Biochemist: The target is an acylphosphatase from a Spirochaetota bacterium: MPGVRKHLIIRGRVQGVFYRVSFQERAFALDVTGWVKNNYEGSVEAVIEGSEGSIDKLIKWCYHGPRGASVTDVEVKSEEHTGSFNTLSIKHGGW

The starting antibody Fv is: VH: EVKLQESGPSLVKPSQTLSLTCSVTGDPINDLAWSWIRQFPGNRLEYMGFVYDEGQTAYNPSLKSRISITRDTSKNQYYLDLNSVTTEDTAVYYCANYLGLYWGQGTTVTVSS VL: DIELTQSPATLSVTPGNSVSISCRASQSVKRFDGQDALFWYQQKSHESPRLLIKYASKRLSGIPSRFSGSGSGTDFTLSINSVETEDLAVYFCQQFDFPNSTFGGGTKLEIK

Modelled complex:
């Protein structure tokens, strides 16, 4: 019933392999909201909100990623749920 | 709210290039992935391809030698170029986001001498 | 390419009755994680398609509860309980297997 919020840092060969569009599609399937972006050092960063079950499923997918990705680490931090997102968007640049 | 609008010529001669524009309002185009889909006479739909991020694309293999999908983030537009058209390319052309939530109204393109 | 075969091609129905539309895939559309990447659209005359059902059975927000999707693997059904006159449209299934996608041939629902 109460939603959860997680902050993810995904490391490995995760840029230039359709990771973010696949992440967005997977979030759409799970009704997970938030954002996902490429970081300049090569990681993918995301903040996600949803039911605990949906969030767990999305995080499990993050360790596998799309074909072409090679994920070496997924850092997960819990944050306070805000309910402030309507969709899962792709962010660009800094803030 | 996100809105999409197709524009371009309604008549193209065989062997020419069909060029269409999709104008997007209500969201920056680099926040989503964007597709072209066409509908032939008789209702058959065909997924043509998409563009996303820094201009990365994926195309329907049947069109790969003839299709180019590009974008201009400063104009919030993305484009379809389909080379060497024949009468079999006559269709209604739709722009849509990758996930199928937002569709334009469609634009009819006739390929005829 | 995964071919989607819809049946029937045309349905005629009296308002208030229920209908089912079939979509059969030439190969399983089930993804690694067990989800079926199968979508249903409604297209009314002179309009663009409208997404009704995502991932075989998940109705989008704002879609009337009389629409439902079911099925798994290769066999899928769109059901419309108590058809209303506004449901006159062509209905399409779509499979999405990145980067490829294909549509079914459509089912025209006519109201008697």
């Amino acid at each position: 019933m109460p939603g959860v919020r997680k902050h993810l840092i995904i490391r490995g060969r995760v840029q230039g392999v359709f990771y973010r569009v696949s992440f967005q599609e997977r979030a759409f399937a799970l009704d997970v909201t938030g954002w996902v972006k490429n970081n300049y050092e090569g990681s993918v960063e995301a903040v996600i909100e949803g039911s605990e079950g949906s969030i767990d499923k999305l995080i499990k997918w993050c360790y596998h990623g799309p074909r072409g990705a090679s994920v070496t680490d997924v850092e997960v931090k819990s944050e306070e749920h805000t309910g402030s997102f309507n969709t899962l968007s792709i962010k660009h640049g800094g803030w | 709210e996100v809105k999409l609008q197709e524009s371009g010529p309604s008549l193209v001669k065989p062997s020419q290039t069909l060029s269409l524009t999709c104008s997007v309002t209500g969201d920056p185009i680099n926040d989503l992935a964007w597709s072209w889909i066409r509908q032939f006479p008789g209702n058959r739909l065909e997924y043509m391809g998409f563009v996303y991020d820094e201009g990365q694309t994926a195309y329907n293999p049947s069109l790969k030698s003839r299709i180019s999908i590009t974008r201009d983030t400063s104009k919030n537009q993305y484009y379809l170029d389909l080379n060497s058209v024949t009468t079999e390319d006559t269709a209604v052309y739709y722009c849509a986001n990758y996930l199928g939530l937002y569709w334009g109204q469609g634009t009819t393109v006739t390929v005829s001498s | 390419d995964i071919e989607l075969t819809q049946s029937p091609a045309t349905l005629s129905v009296t308002p208030g009755n229920s209908v089912s539309i079939s979509c059969r895939a030439s190969q399983s559309v089930k993804r690694f994680d067990g989800q079926d990447a199968l979508f249903w659209y409604q297209q009314k005359s002179h309009e663009s398609p409208r997404l009704l059902i995502k991932y075989a059975s998940k109705r989008l927000s704002g879609i009337p509860s009389r629409f439902s999707g079911s099925g798994s693997g290769t066999d899928f059904t769109l059901s419309i309980n108590s058809v209303e006159t506004e449901d006159l449209a062509v209905y399409f299934c779509q499979q999405f297997d990145f980067p490829n996608s294909t549509f079914g041939g459509g089912t025209k629902l006519e109201i008697k």

Structural biologist: All structures and binding effects here are model predictions, so experiments might show something different.

Biochemist: Number each chain sequentially, with H: for heavy, L: for light and no prefix for the target. What do L:K54V and L:F98R do?

Structural biologist: Predicted affinity falls. Framework residue L:K54 forms a salt bridge with D31 and a hydrogen bond to the F28 backbone, whereas valine only rests against F28. In CDR-L3, arginine gives up packing on F18 to bond with S22 and E25, which apparently doesn't cover the losses. The starting design remains the template, our running best.

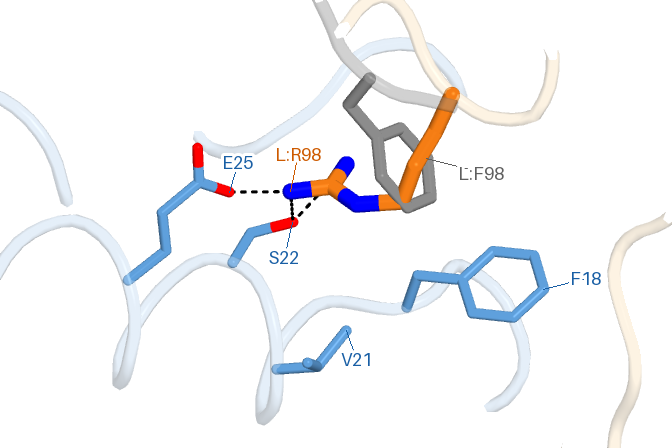
L:F98R near F18, V21, S22 and E25, with the old side chain gray, the new one orange and target residues blue. The close-ups each come from a single predicted structure, whose polar contacts are dashed; the discussion ignores those that don't recur across predictions.

Biochemist: What about H:D53E, H:L99G, H:L101Y and L:F98E?

Structural biologist: That ranks far lower, with no reliable pose to inspect. In the template, H:D53 pairs with R20, both CDR-H3 leucines touch F28, and L:F98 touches F18. Removing a leucine side chain and putting charge beside F18 could both be costly.

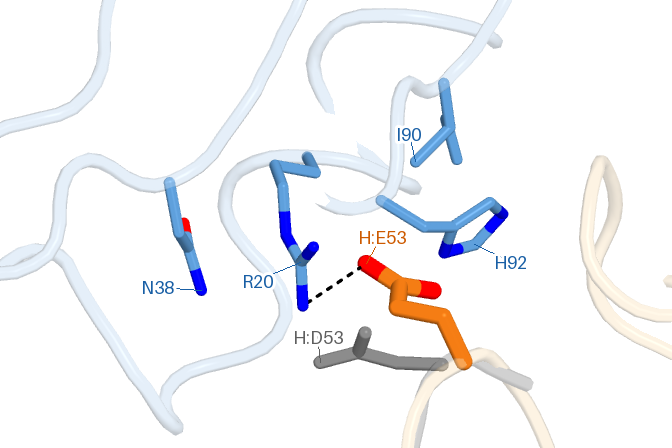
H:D53E with R20, N38, I90 and H92.

Biochemist: And H:F50M with H:Y98W?

Structural biologist: Predicted affinity holds level, so the template stays. Tryptophan keeps the tyrosine's contacts with V21 and E25 and adds packing and a hydrogen bond at Q24. Methionine loses the phenylalanine's contact with F18, so gain and loss may cancel.

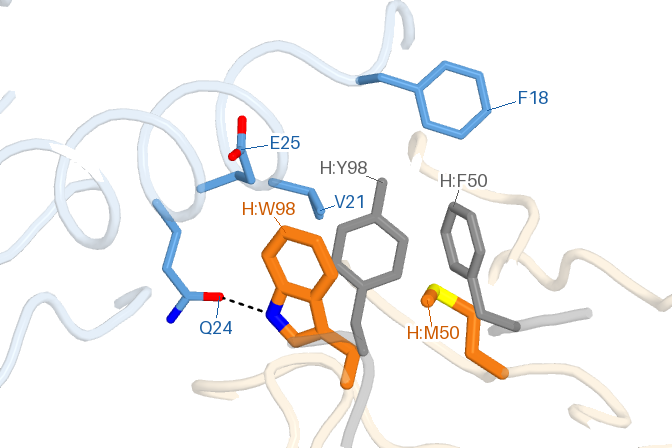
H:Y98W and H:F50M with F18, V21, Q24 and E25.

Biochemist: How do H:T57S and H:L99Y fare?

Structural biologist: They rank about the same and aren't kept. Either residue at H:57 only grazes F18. Tyrosine at H:99 still covers F28 while exchanging E25 for Q24, suggesting room for a ring there.

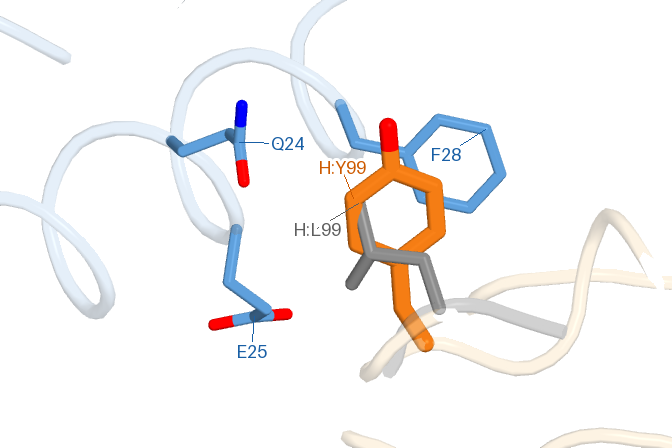
H:L99Y with Q24, E25 and F28.

Biochemist: Next come H:F50R and H:D53S, both in CDR-H2.

Structural biologist: These are predicted to diminish binding. Arginine makes no lasting contact where phenylalanine lies against F18, and serine merely brushes H92 where aspartate pairs with R20. Either loss could contribute.

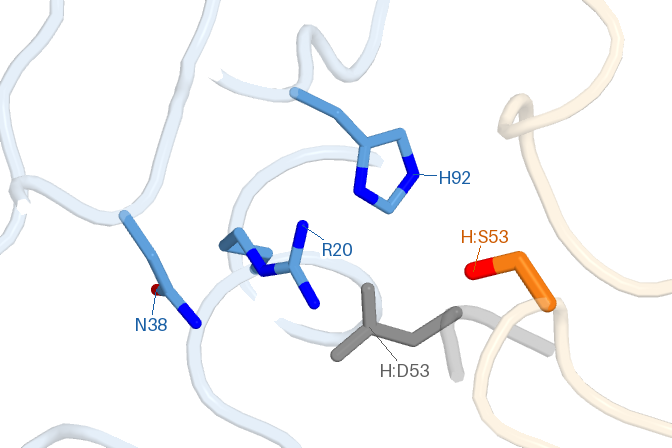
H:D53S with R20, N38 and H92.

Biochemist: What if L:K54V is paired with L:D33S?

Structural biologist: Predicted affinity falls sharply, and the complex can't be placed with confidence. The original residues form salt bridges with D31 and R26, respectively. Neither replacement is charged, so the light chain plausibly loses its electrostatic anchors.

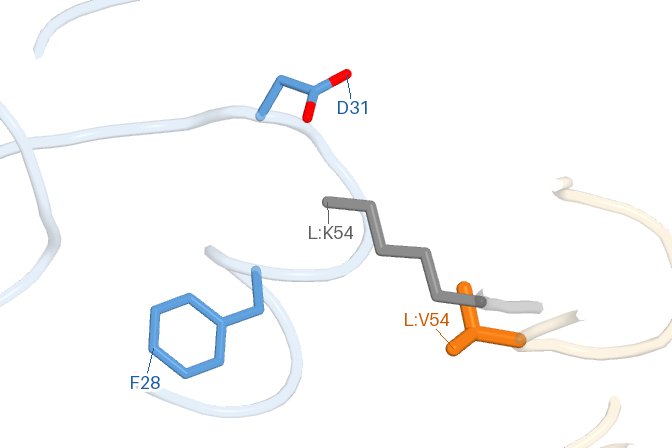
L:K54V with F28 and D31.

Biochemist: Take H:N30D, H:Y52D, H:D53S and L:K58R.

Structural biologist: The ranking is essentially unchanged, as is the template. H:D30 adds a hydrogen bond to H92, and L:R58 adds a salt bridge to D31. H:D52 keeps F18 and V21 but releases I90, which H:S53 picks up while losing R20. Meanwhile, H:Y98 gains hydrogen bonds to Q24 and the V21 and E25 backbones. The exchanges seem to balance.

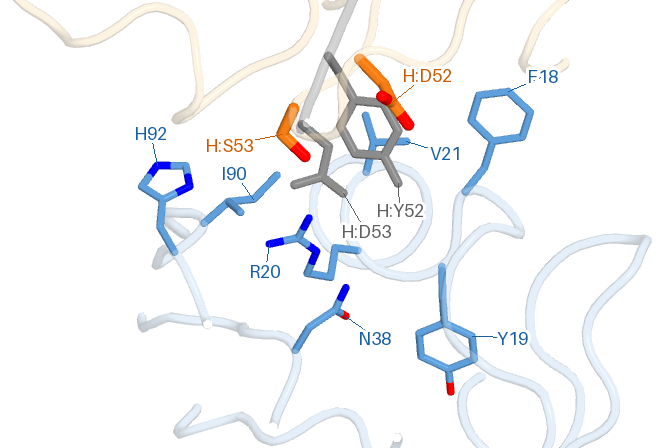
H:Y52D and H:D53S with F18, Y19, R20, V21, N38, I90 and H92.

Biochemist: What follows from H:Y98D and L:D33H?

Structural biologist: A much lower rank, without a trustworthy pose. H:Y98 normally lies against V21 and E25, where aspartate would offer less surface and might repel the glutamate. Histidine at L:33 lacks the negative charge that pairs with R26.

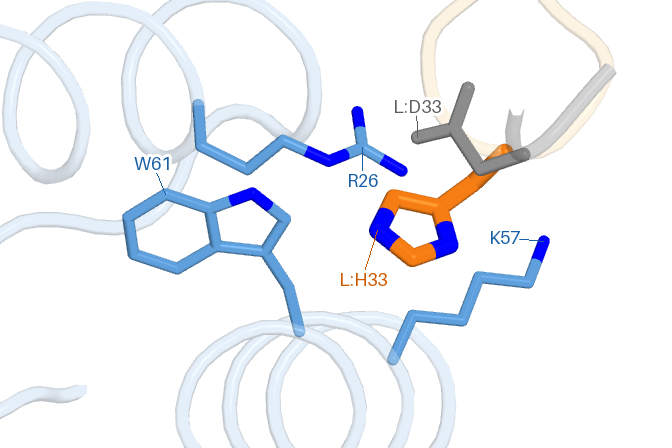
L:D33H, laid onto the earlier design's pose, with R26, K57 and W61.

Biochemist: Suppose H:Y52D comes with L:F98L.

Structural biologist: Predicted affinity rises, and this becomes the template. H:D52 again keeps F18 and V21 without I90, while leucine at L:98 shifts from F18 to V21. The same H:Y98 hydrogen bonds appear as in the earlier H:Y52D step, so the smaller residue may let that tyrosine settle differently. Neither mutation is isolated, though.

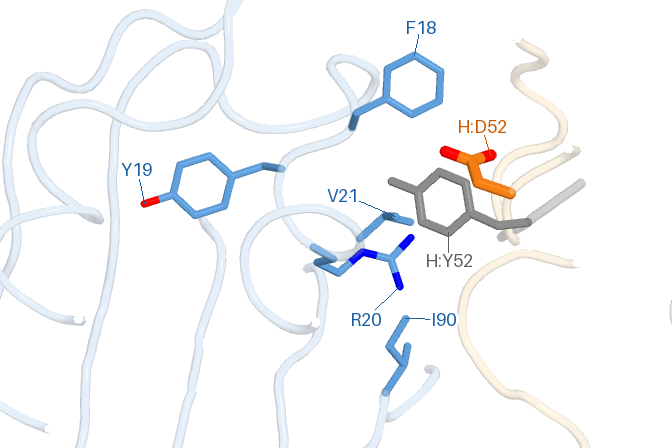
H:Y52D with F18, Y19, R20, V21 and I90.

Biochemist: Then L:P99D and L:N100G, in CDR-L3?

Structural biologist: They rank higher and are carried forward. Neither original residue holds a steady target contact, but L:D99 reaches R67 to form a salt bridge. Glycine makes no contact, though it may loosen the loop. L:L98 now meets F18, while H:Y98 loses its hydrogen bonds to V21 and Q24, so those look dispensable.

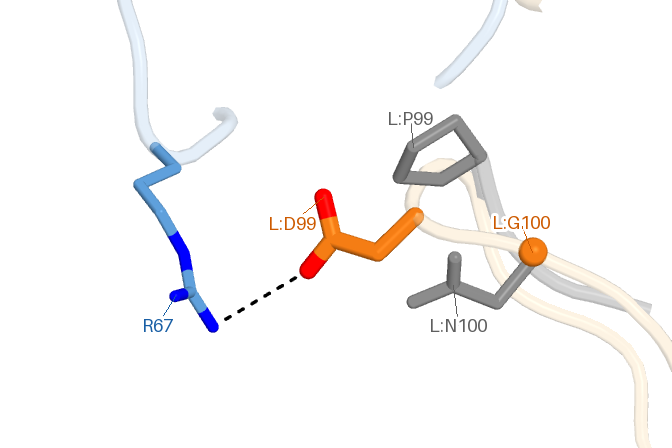
L:P99D and L:N100G with R67.

Biochemist: How about H:L32I with the reversion L:L98F?

Structural biologist: The pair is predicted to diminish binding. In CDR-H1, leucine touches R20, V21, Q24 and I90, but isoleucine keeps only V21 and I90, perhaps because it branches nearer the backbone. The restored phenylalanine leaves F18 for V21, S22 and E25.

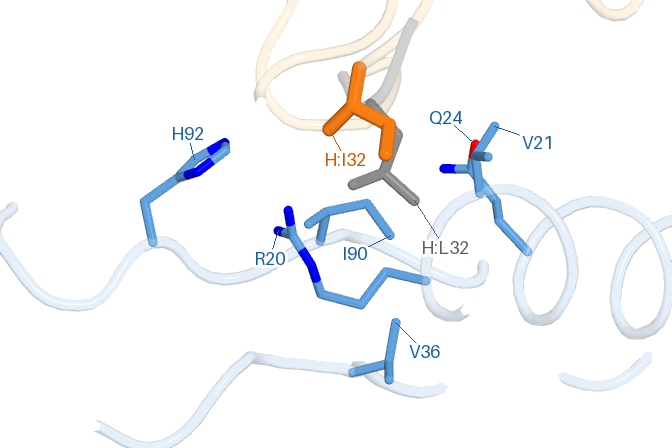
H:L32I with R20, V21, Q24, V36, I90 and H92.

Biochemist: And H:F50Y with L:Y55R?

Structural biologist: That variant ranks far lower. H:Y50 preserves the F18 contact, so suspicion falls on CDR-L2. L:Y55 lies across E25, F28 and A29 and hydrogen-bonds to both the side chain and backbone of E25. Arginine retains only A29, and the L:R31 salt bridge to E25 disappears too.

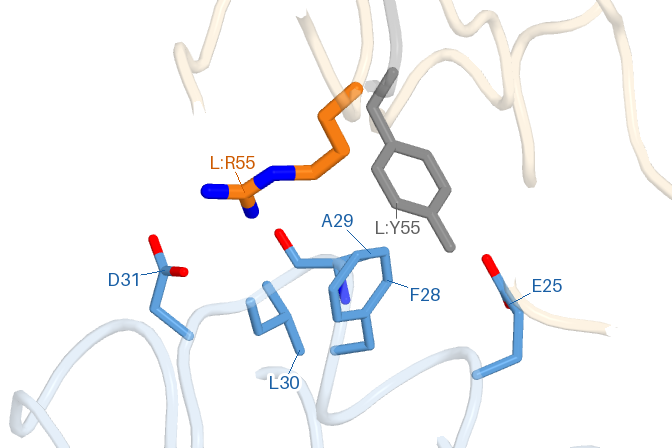
L:Y55R with E25, F28, A29, L30 and D31.

Biochemist: What happens with H:E54N and L:L98P?

Structural biologist: Predicted affinity drops steeply. H:E54 has a salt bridge to R20 and a hydrogen bond to N38, while neutral asparagine manages only a hydrogen bond to R20. Proline loses the leucine's F18 contact and may also distort CDR-L3.

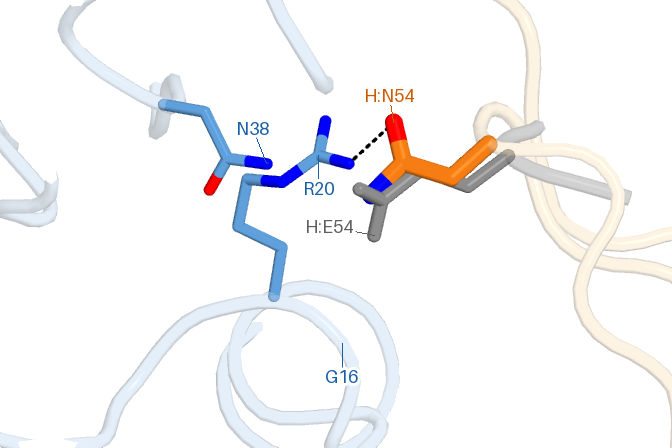
H:E54N with G16, R20 and N38.

Biochemist: Consider H:N30S and H:Y98K.

Structural biologist: Together they rank much lower. Serine engages H92, which asparagine now only skims, and lysine forms a salt bridge with E25. But the tyrosine's V21 contact goes, and H:L32 loses R20, V21 and Q24. A new charge pair seems a poor substitute for that packing.

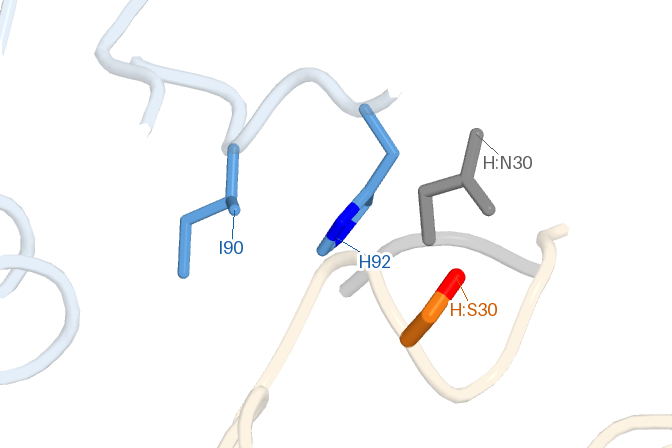
H:N30S with I90 and H92.

Biochemist: What do H:L32S and L:Y55F give?

Structural biologist: A fall in predicted affinity. Serine hardly reaches the surface leucine covers, grazing just Q24 and I90. Phenylalanine keeps the tyrosine's packing but loses the hydrogen bonds to E25. Both the leucine's bulk and the hydroxyl may matter.

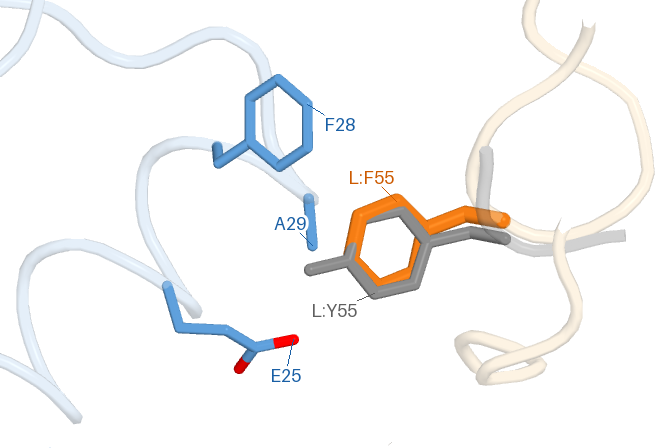
L:Y55F with E25, F28 and A29.

Biochemist: Now H:A58L, H:L101I, L:R31T and L:Q35F?

Structural biologist: These are predicted to boost binding, giving a new template. H:L58 reaches F18, which alanine doesn't, and H:I101 maintains the F28 contact. In CDR-L1, L:F35 spreads over R26, A29 and L30, where glutamine packs only on A29. Threonine sacrifices the salt bridge to E25 but removes a positive charge beside R26. Added hydrophobic contact and less repulsion could both help.

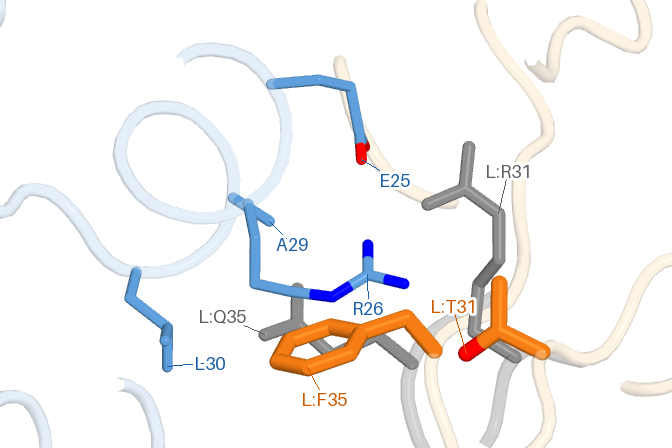
L:Q35F and L:R31T with E25, R26, A29 and L30.

Biochemist: And H:A33L, L:F35V, L:Y55M and L:D99N?

Structural biologist: Predicted affinity falls a long way, so they are dropped. H:L33 adds I90 to alanine's V21 contact, and L:N99 gives up what is by now a faint touch on R67. The likelier causes are the lost rings: valine scarcely reaches R26 and A29, and methionine keeps only A29, without the hydrogen bonds to E25.

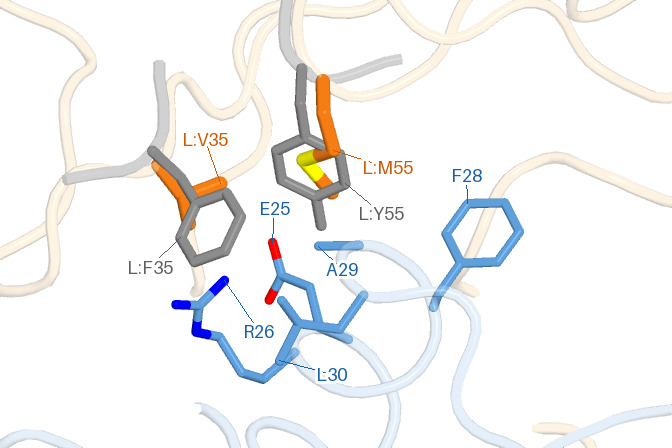
L:Y55M and L:F35V with E25, R26, F28, A29 and L30.

Biochemist: Which design comes out best overall?

Structural biologist: The one carrying H:Y52D, H:A58L, H:L101I, L:R31T, L:Q35F, L:F98L, L:P99D and L:N100G. It ranks far higher than the start, with a confidently predicted interface: VH: EVKLQESGPSLVKPSQTLSLTCSVTGDPINDLAWSWIRQFPGNRLEYMGFVDDEGQTLYNPSLKSRISITRDTSKNQYYLDLNSVTTEDTAVYYCANYLGIYWGQGTTVTVSS VL: DIELTQSPATLSVTPGNSVSISCRASQSVKTFDGFDALFWYQQKSHESPRLLIKYASKRLSGIPSRFSGSGSGTDFTLSINSVETEDLAVYFCQQFDLDGSTFGGGTKLEIK

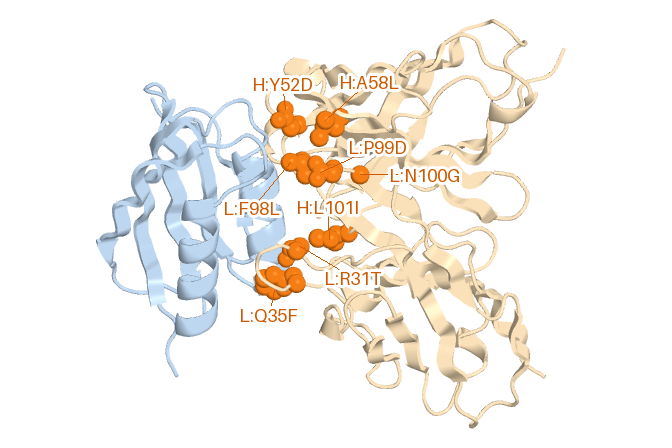
The whole final complex, with the target pale blue, the binder pale orange and side chains that differ from the start as orange spheres.

Biochemist: So what does this target want from a binder?

Structural biologist: The predictions favor hydrophobic coverage of the helix spanning R20 to L30 and the neighboring loop residue F18. H:F50, H:L58 and L:L98 gather around F18, H:Y98 covers V21, and H:L32 meets Q24. H:L99 and H:I101 lie against F28, and an aromatic at L:35 covers R26, A29 and L30. Tyrosine seems especially suited to L:55, since it both packs on the helix and hydrogen-bonds to E25.

Around that core, they favor complementary charges: acids at H:53 and H:54 for R20, an acid at L:33 for R26, and lysine at L:54 for D31. Although the mutations always come in groups, the pattern argues against removing those charges, shortening H:L32, replacing L:Y55, or exchanging the ring at H:98 for a charged side chain. An extra salt bridge doesn't appear to repay lost packing.